The target is a DUF4362 domain-containing protein from Planococcaceae.

Target sequence: MEMKKIGLLMLLLAAASACNSGGTSFKASDIIENRHGEVSNEERLYQFYENTVSGEADAVRVTTFTTEGDPTYQDLYFDGNKIKSVEDSSEDKYGSGEVVERECSSILVLTSEKEMVYVLESCDPESEDPTILHLQE

Starting minibinder sequence: QSRIDRQALRYLRLLLQMLATGGLSSREFYQAYLQFIETGNPDVFLRVYLLVIRRRRRRRRRRRRR

A model of the two together, with the target as the first chain:
């Protein structure tokens, strides 16, 4: 058997590894969960925000559960320059069910005495609701 | 001081985008701006942002039901 077949087999293994890097590859420490307003691991999102300011590449998943208990995901990837946002609502039977990708420039944090809101800025395509997470005491 | 000024400009740009897309009236935008100028407190931008987002979420839910 020629070297071509061995090289093709190695390419297929590499492609399978790349395909396995989706949403299920996030470590628990890189997942923020929002369960009906009760948020876990919110400090990790703040760290992601700080990394977008400092230019340090980073990635997190924000999981939000609907009132029916269905998960929705927002995966944020910062490459050192831009933020890629991948919104996946395919498991929400009452929602759009779409996967939407956007490229955004930065994160704006809105604060008050009792609230904090993380907002994506300058997304392409534009977002009607660029809210990542709303924290409330 | 300069950090607050930079943040205020980003808040203003956000509200201008909401005005341009029809989520915020000219009166509401101007009232938010005046309140910020008078108090120096950026909290008004968070409140206005959430107001606009709640309106968009309500419209989106009505479209799905109808």
């Amino acid at each position: 058997m020629e070297m071509k077949k061995i090289g093709l087999l190695m390419l297929l293994l590499a492609a399978a590894s790349a395909c396995n890097s989706g949403g299920t590859s996030f470590k628990a420490s890189d997942i923020i969960e929002n369960r009906h307003g009760e948020v876990s691991n919110e400090e990790r999102l703040y760290q992601f925000y700080e990394n977008t300011v400092s230019g340090e590449a980073d990635a997190v998943r924000v999981t939000t559960f609907t009132t029916e208990g269905d998960p929705t995901y927002q995966d944020l990837y910062f490459d050192g320059n831009k933020i890629k946002s991948v919104e996946d609502s395919s498991e929400d039977k009452y929602g759009s069910g779409e996967v939407v990708e956007r490229e955004c420039s930065s994160i704006l944090v809105l604060t008050s005495e009792k609230e904090m809101v993380y907002v994506l800025e300058s997304c392409d395509p534009e977002s009607e609701d660029p809210t990542i997470l709303h924290l409330q005491e | 001081q300069s950090r607050i000024d930079r943040q205020a400009l980003r808040y203003l740009r956000l509200l201008l985008q909401m005005l341009a897309t029809g989520g915020l009236s000219s009166r509401e935008f101007y009232q938010a701006y005046l309140q910020f100028i008078e108090t120096g407190n950026p909290d008004v931008f968070l409140r206005v942002y959430l107001l606009v987002i709640r309106r968009r979420r309500r419209r989106r839910r009505r479209r799905r039901r109808r």

All structures and effects on binding were computed with a model, not measured.

## Candidate 1

Swapping the binder's Tyr30 to Glu and Arg56 to Thr left predicted binding about level with the starting design, which remained the baseline. Position 30, on helix 2, had no consistent contact with the target in either form. On helix 3, Thr56 still rested against target Glu128 but lacked arginine's hydrogen bond to its backbone, suggesting that this bond was dispensable.

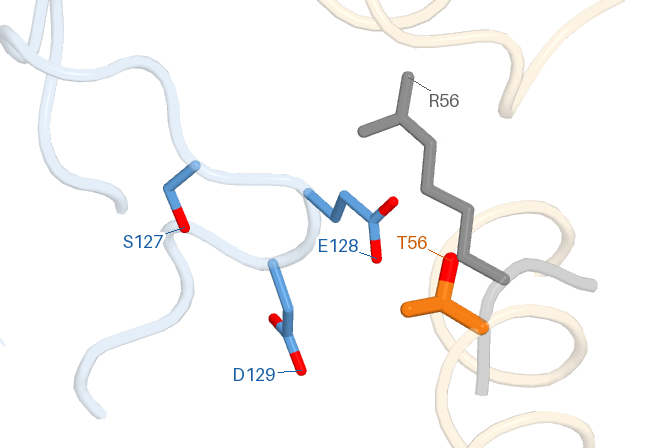
Arg56 to Thr, with the old side chain in gray, the new one in orange and target Ser127, Glu128 and Asp129 in blue. Here and below, any dashes link polar atoms that lie close in one sampled model; the description keeps to bonds found in a majority of the models.

## Candidate 2

Arg10 to Gln, Tyr49 to Gln and Arg56 to Glu scored far below the baseline, and the binder could not be placed reliably. In the baseline, Arg10 on helix 1 formed a salt bridge with target Glu121, while Tyr49 on helix 3 lay against target Leu110, Val117, Val119 and Pro130. Losing that charge or that ring may have hurt, as may putting an acid beside target Glu128.

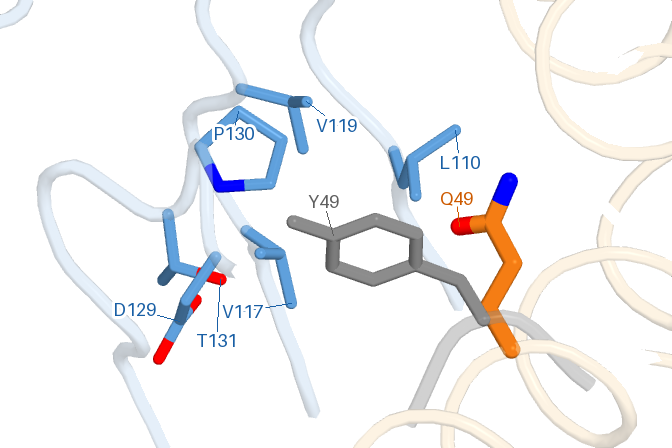
Tyr49 to Gln, overlaid on the baseline pose, with target Leu110, Val117, Val119, Pro130 and Thr131.

## Candidate 3

Tyr11 to Trp with Arg64 to Thr made little difference to the prediction. On helix 1, Trp11 kept tyrosine's contacts with target Leu108 and Leu110 and also reached Val117. The binder's Tyr49 meanwhile lost its packing against target Leu110 and Val117, so gains and losses may have cancelled. Position 64, in the binder's tail, only grazed the target either way.

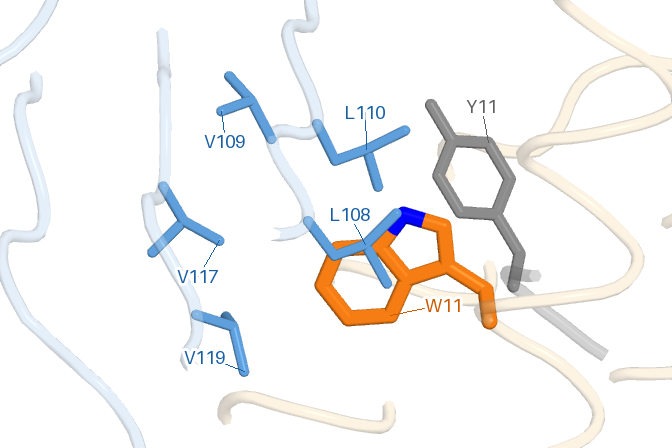
Tyr11 to Trp beside target Leu108, Leu110 and Val117.

## Candidate 4

Leu14 to Gln and Arg56 to Pro were predicted to weaken binding greatly, leaving no dependable bound structure. Leu14 had lightly touched target Leu108, Leu110 and Val119, a nonpolar patch ill suited to an amide. Proline lacks the backbone hydrogen that a helix uses for bonding and may have distorted helix 3.

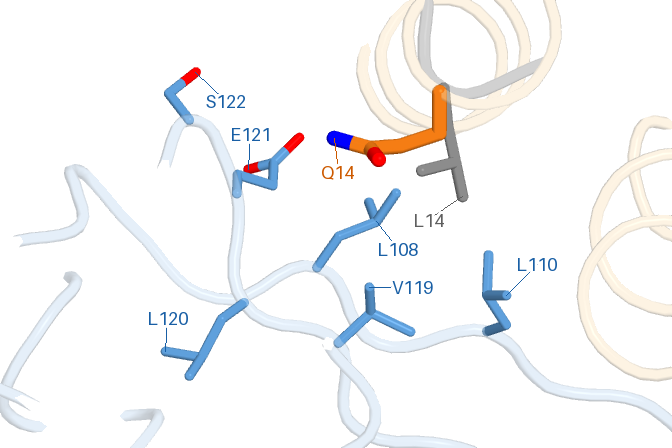
Leu14 to Gln, overlaid on the baseline pose, with target Leu108, Leu110 and Val119.

## Candidate 5

With Tyr11 to Ile and Leu46 to Lys, the candidate came out behind in the prediction. Ile11 held target Leu110 but lost Leu108. Leu46, on helix 3, had nestled against target Leu110, Thr111, Glu115 and Val117, whereas lysine offered only a hydrogen bond to the Thr111 backbone. A charge may fit poorly on this partly nonpolar strand surface.

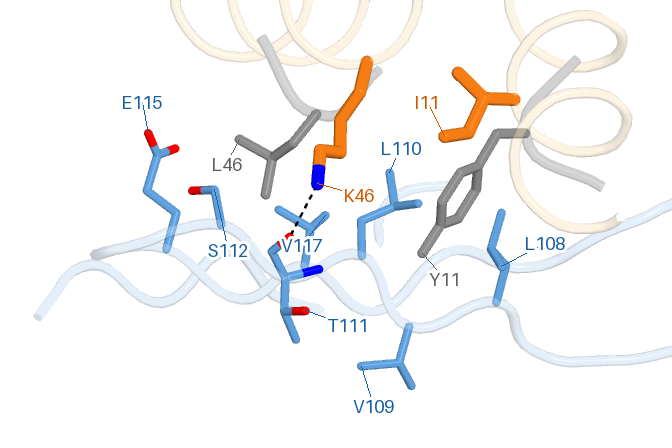
Leu46 to Lys and Tyr11 to Ile near target Leu108, Leu110, Thr111 and Val117.

## Candidate 6

Ile53 to Trp and Arg64 to Lys gave a far poorer predicted binder. Trp53, on helix 3, replaced packing against target Asp129 with a hydrogen bond and reached Thr131 and His134, while Lys64 paired with target Asp92. However, the binder's Tyr49 lost target Pro130, and its Arg57 lost a salt bridge to Asp129. The bulky ring perhaps disturbed its neighbours, though the contacts do not explain so large a drop.

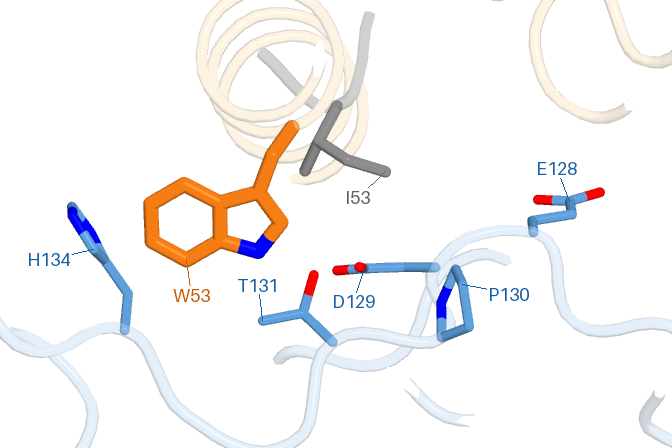
Ile53 to Trp beside target Asp129, Thr131 and His134.

## Candidate 7

Arg10 to Gly and Leu46 to Ala scored below the baseline. Arginine had bridged to target Glu121, lain against Leu108 and hydrogen-bonded to the Ile107 backbone; glycine, with no side chain, kept only faint contact. Ala46 retained just target Leu110. Both swaps removed contacts, so this candidate alone could not separate their effects.

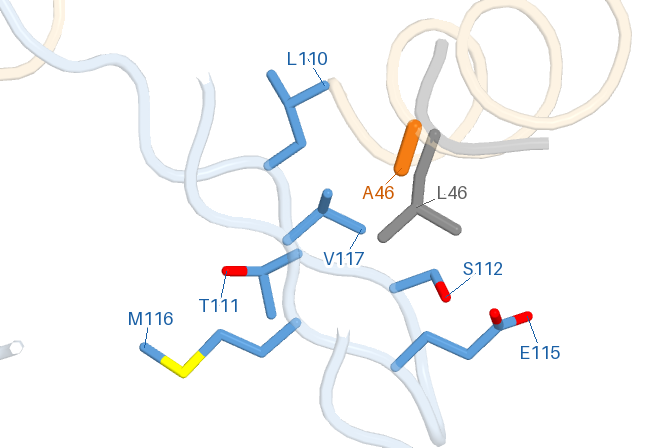
Leu46 to Ala near target Leu110, Thr111, Glu115 and Val117.

## Candidate 8

Together, Gln7 to Met, Arg10 to Lys and Leu14 to Ala were predicted to weaken binding sharply. Along helix 1, Met7 found no lasting partner, and Lys10 and Ala14 merely brushed the target strand around Leu108 and Leu110. Lysine kept the charge but reproduced neither the salt bridge nor the backbone hydrogen bond, suggesting that arginine's reach and branched tip mattered.

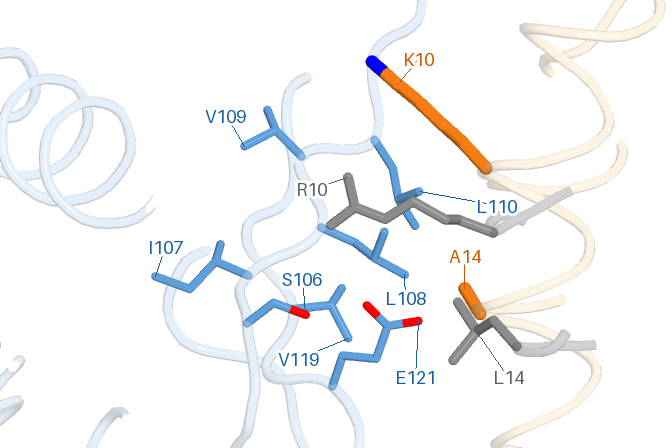
Arg10 to Lys and Leu14 to Ala with target Ile107, Leu108, Leu110 and Glu121.

## Candidate 9

Gln7 to Met and Asp43 to Pro fell far behind in the prediction, with no trustworthy placement on the target. Gln7 had been at the fringe of the interface, while Asp43, early in helix 3, had rested on target Ser112. Proline may have altered the local backbone, but there were no new contacts from which to judge.

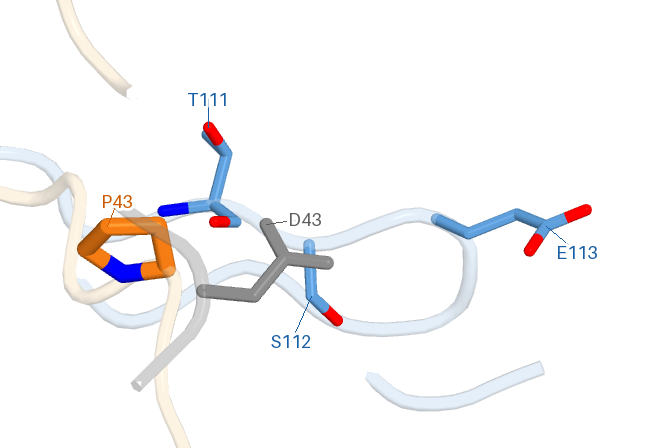
Asp43 to Pro, overlaid on the baseline pose, with target Thr111, Ser112 and Glu113.

## Candidate 10

Arg56 to Tyr, Arg57 to His and Arg64 to Ser produced a poorer predicted binder. Tyr56 hydrogen-bonded to target Glu128, His57 traded the salt bridge with target Asp129 for a hydrogen bond, and Ser64 had no stable contact. Removing so much positive charge probably reduced attraction to this acidic target loop.

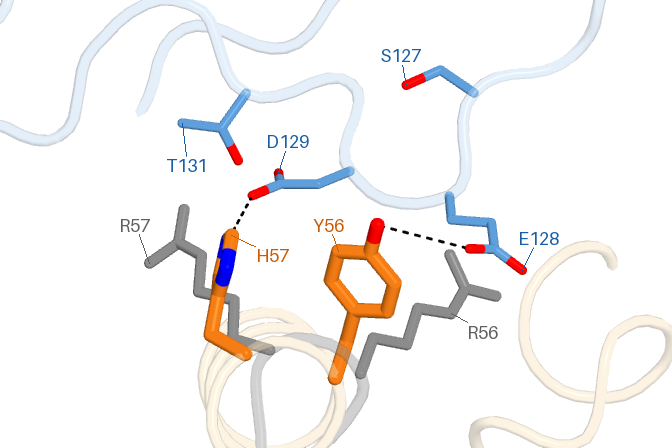
Arg56 to Tyr and Arg57 to His beside target Glu128 and Asp129.

## Candidate 11

The combination of Tyr11 to Trp, Leu14 to Met and Asp43 to Leu was far inferior by the score, and its binding position was uncertain. Trp11 had been tolerated in candidate 3. Suspicion therefore fell on the other swaps, or on crowding between Trp11 and Met14, a helical turn apart over target Leu108 and Leu110.

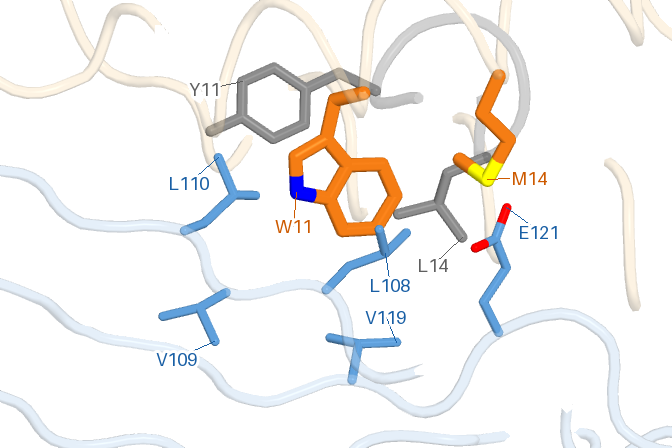
Tyr11 to Trp and Leu14 to Met near target Leu108, Leu110 and Val119.

## Candidate 12

Asp43 to Ser, Ile53 to Arg and Arg57 to Met scored about the same as the baseline and were not kept. Ser43 preserved the contact with target Ser112. Met57 gave up the salt bridge to target Asp129, but Arg53 formed one instead and hydrogen-bonded to target Thr131. The charge could apparently be supplied from either turn of helix 3.

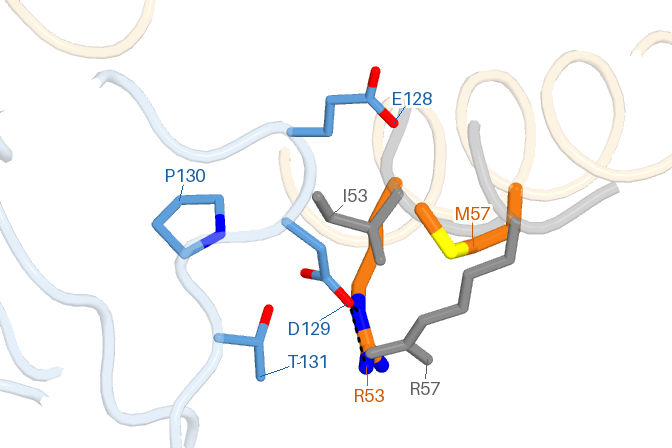
Ile53 to Arg and Arg57 to Met with target Asp129 and Thr131.

## Candidate 13

Tyr11 to Ala, Met18 to Leu and Ala20 to Arg were predicted to strengthen binding, and all three entered the baseline. Ala11 only skimmed target Leu108 and Leu110, and positions 18 and 20 had no regular contact before or after. Elsewhere, the binder's Leu14 settled against target Val119 and its Arg64 paired with target Asp92. Removing the ring may have let helix 1 seat better, although no swap was tested alone.

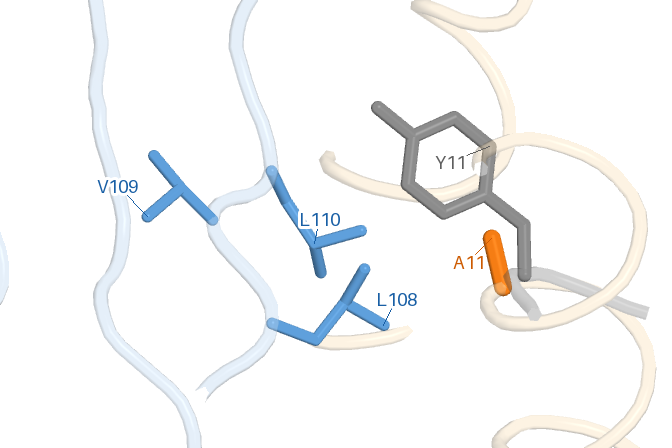
Tyr11 to Ala beside target Leu108, Val109 and Leu110.

## Candidate 14

Phe45 to His, Leu46 to Ala and Tyr49 to Phe scored far below the new baseline and yielded no convincing complex. Tyr49 had hydrogen-bonded to both the side chain and backbone of target Thr131, using a hydroxyl that phenylalanine lacks. That loss was a plausible cause, as was reducing the nonpolar surface that positions 45 and 46 presented to target Leu110.

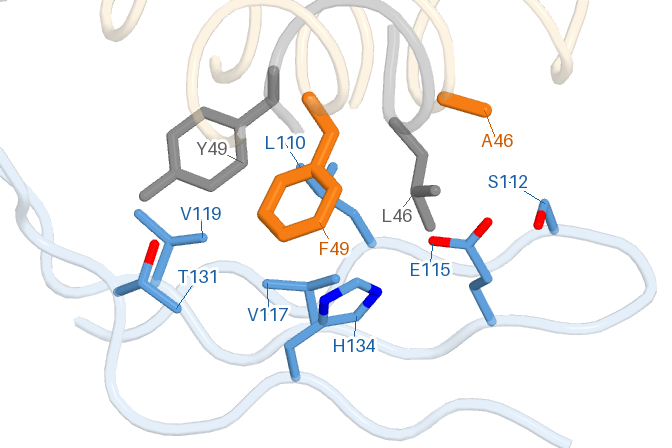
Tyr49 to Phe and Leu46 to Ala with target Leu110, Val117, Val119 and Thr131.

## Candidate 15

Arg10 to Asn, Leu14 to Tyr and Tyr49 to Gln made a much poorer predicted binder, with no well-defined position on the target. As in candidate 2, smaller amides replaced both the arginine facing target Glu121 and the tyrosine facing target Thr131, which probably removed key anchors. Tyr14 may also have been too large for leucine's place against target Val119.

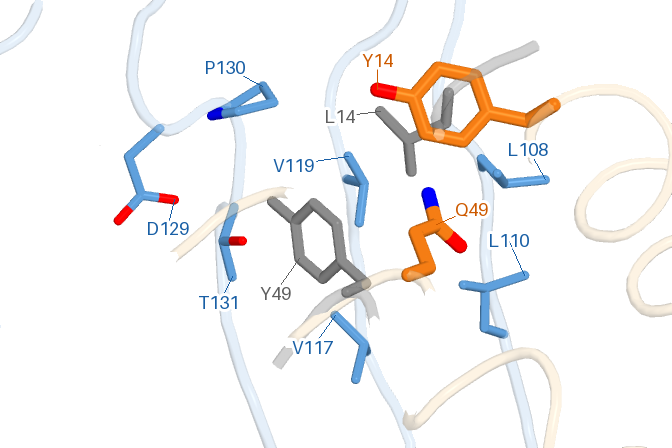
Tyr49 to Gln and Leu14 to Tyr near target Leu110, Val119, Pro130 and Thr131.

## Candidate 16

Thr21 to Gln with Leu46 to Ala came out ahead in the prediction and became the baseline. On helix 1, Thr21 had scarcely reached target Glu126. The longer glutamine hydrogen-bonded to that residue and to the backbone of target Ser127, and lay against Glu126 and Glu128. The binder's Gln17 shifted its hydrogen bond from Glu126 to the Ser127 backbone, and its Arg60 gained a salt bridge with target Asp129.

Ala46 again kept only target Leu110. The added loop contacts seemed the likelier source of the gain, and the result suggested that the companion swaps had driven the losses in candidates 7 and 14.

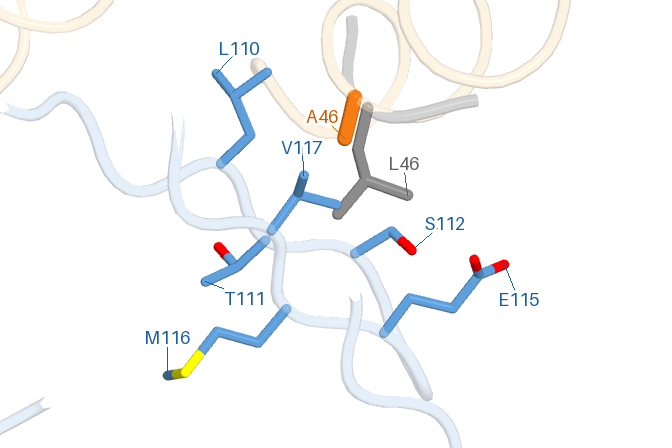
Leu46 to Ala with target Leu110, Thr111, Glu115 and Val117.

## Candidate 17

Leu16 to Ala, Gln17 to Lys and Ile37 to Met were inferior by the score. Positions 16 and 37 made no persistent target contact. Lys17 formed a salt bridge with target Glu126, but both it and the binder's Gln21 lost their hydrogen bonds to the target's Ser127 backbone, and Leu14 slipped off target Val119. The new charge pair apparently did not repay these losses.

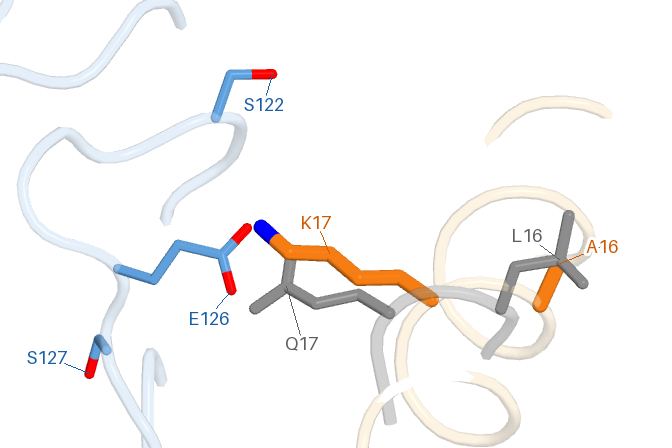
Gln17 to Lys and Leu16 to Ala with target Ser122, Glu126 and Ser127.

## Candidate 18

Arg10 to Tyr and Gln17 to Ser were predicted to weaken binding greatly. Tyr10 leaned on target Ser106 and Leu108 without arginine's bonds to Ile107 and Glu121, although the binder's Arg13 took over the salt bridge. The short Ser17 hardly reached target Glu126, and Gln21 again lost the target's Ser127 backbone. Helix 1 had probably loosened on both the strand and the loop.

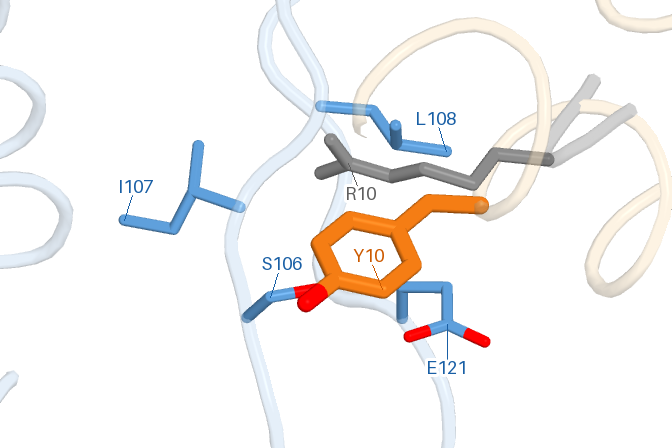
Arg10 to Tyr beside target Ser106, Ile107, Leu108 and Glu121.

## What the predictions favored

Candidate 16 was the best design overall, scoring far above the start with a confidently predicted interface. It carried Tyr11 to Ala, Met18 to Leu, Ala20 to Arg, Thr21 to Gln and Leu46 to Ala.

Final sequence: QSRIDRQALRALRLLLQLLRQGGLSSREFYQAYLQFIETGNPDVFARVYLLVIRRRRRRRRRRRRR

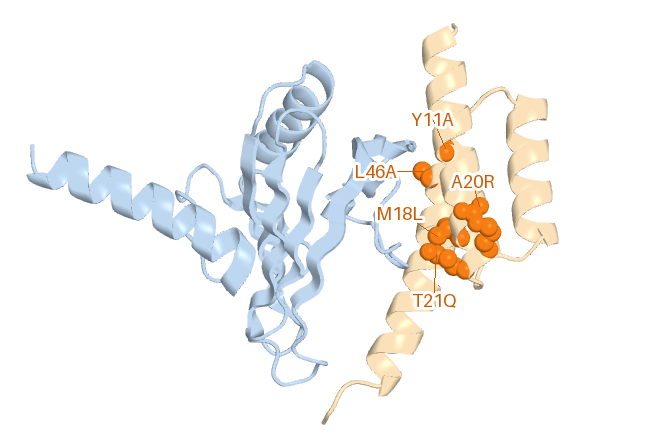
The final complex, with the target in pale blue, the binder in pale orange and side chains that differ from the start as orange spheres.

Because swaps always came in groups, the preferences at single positions remained inferences. Against the target's strands, the predictions favored arginine at binder position 10, engaging target Glu121 and the Ile107 backbone, and tyrosine at 49, covering the nonpolar patch while bonding to target Thr131. Every candidate that replaced either scored lower. Leucine at 14 suited target Val119, and alanine sufficed at 11 and 46.

At the target's acidic loop, the predictions favored glutamines at binder positions 17 and 21, long enough to reach the Ser127 backbone, and arginines such as those at 57 and 60 facing Asp129. In the final design, the binder's Arg54 also paired with target Glu115, and its Arg64 with target Glu68 and Asp92.

The predictions argued against combinations that put proline in helix 3, lysine at 17 or 46, or tryptophan at 53, and against removing several arginines without restoring their charge nearby.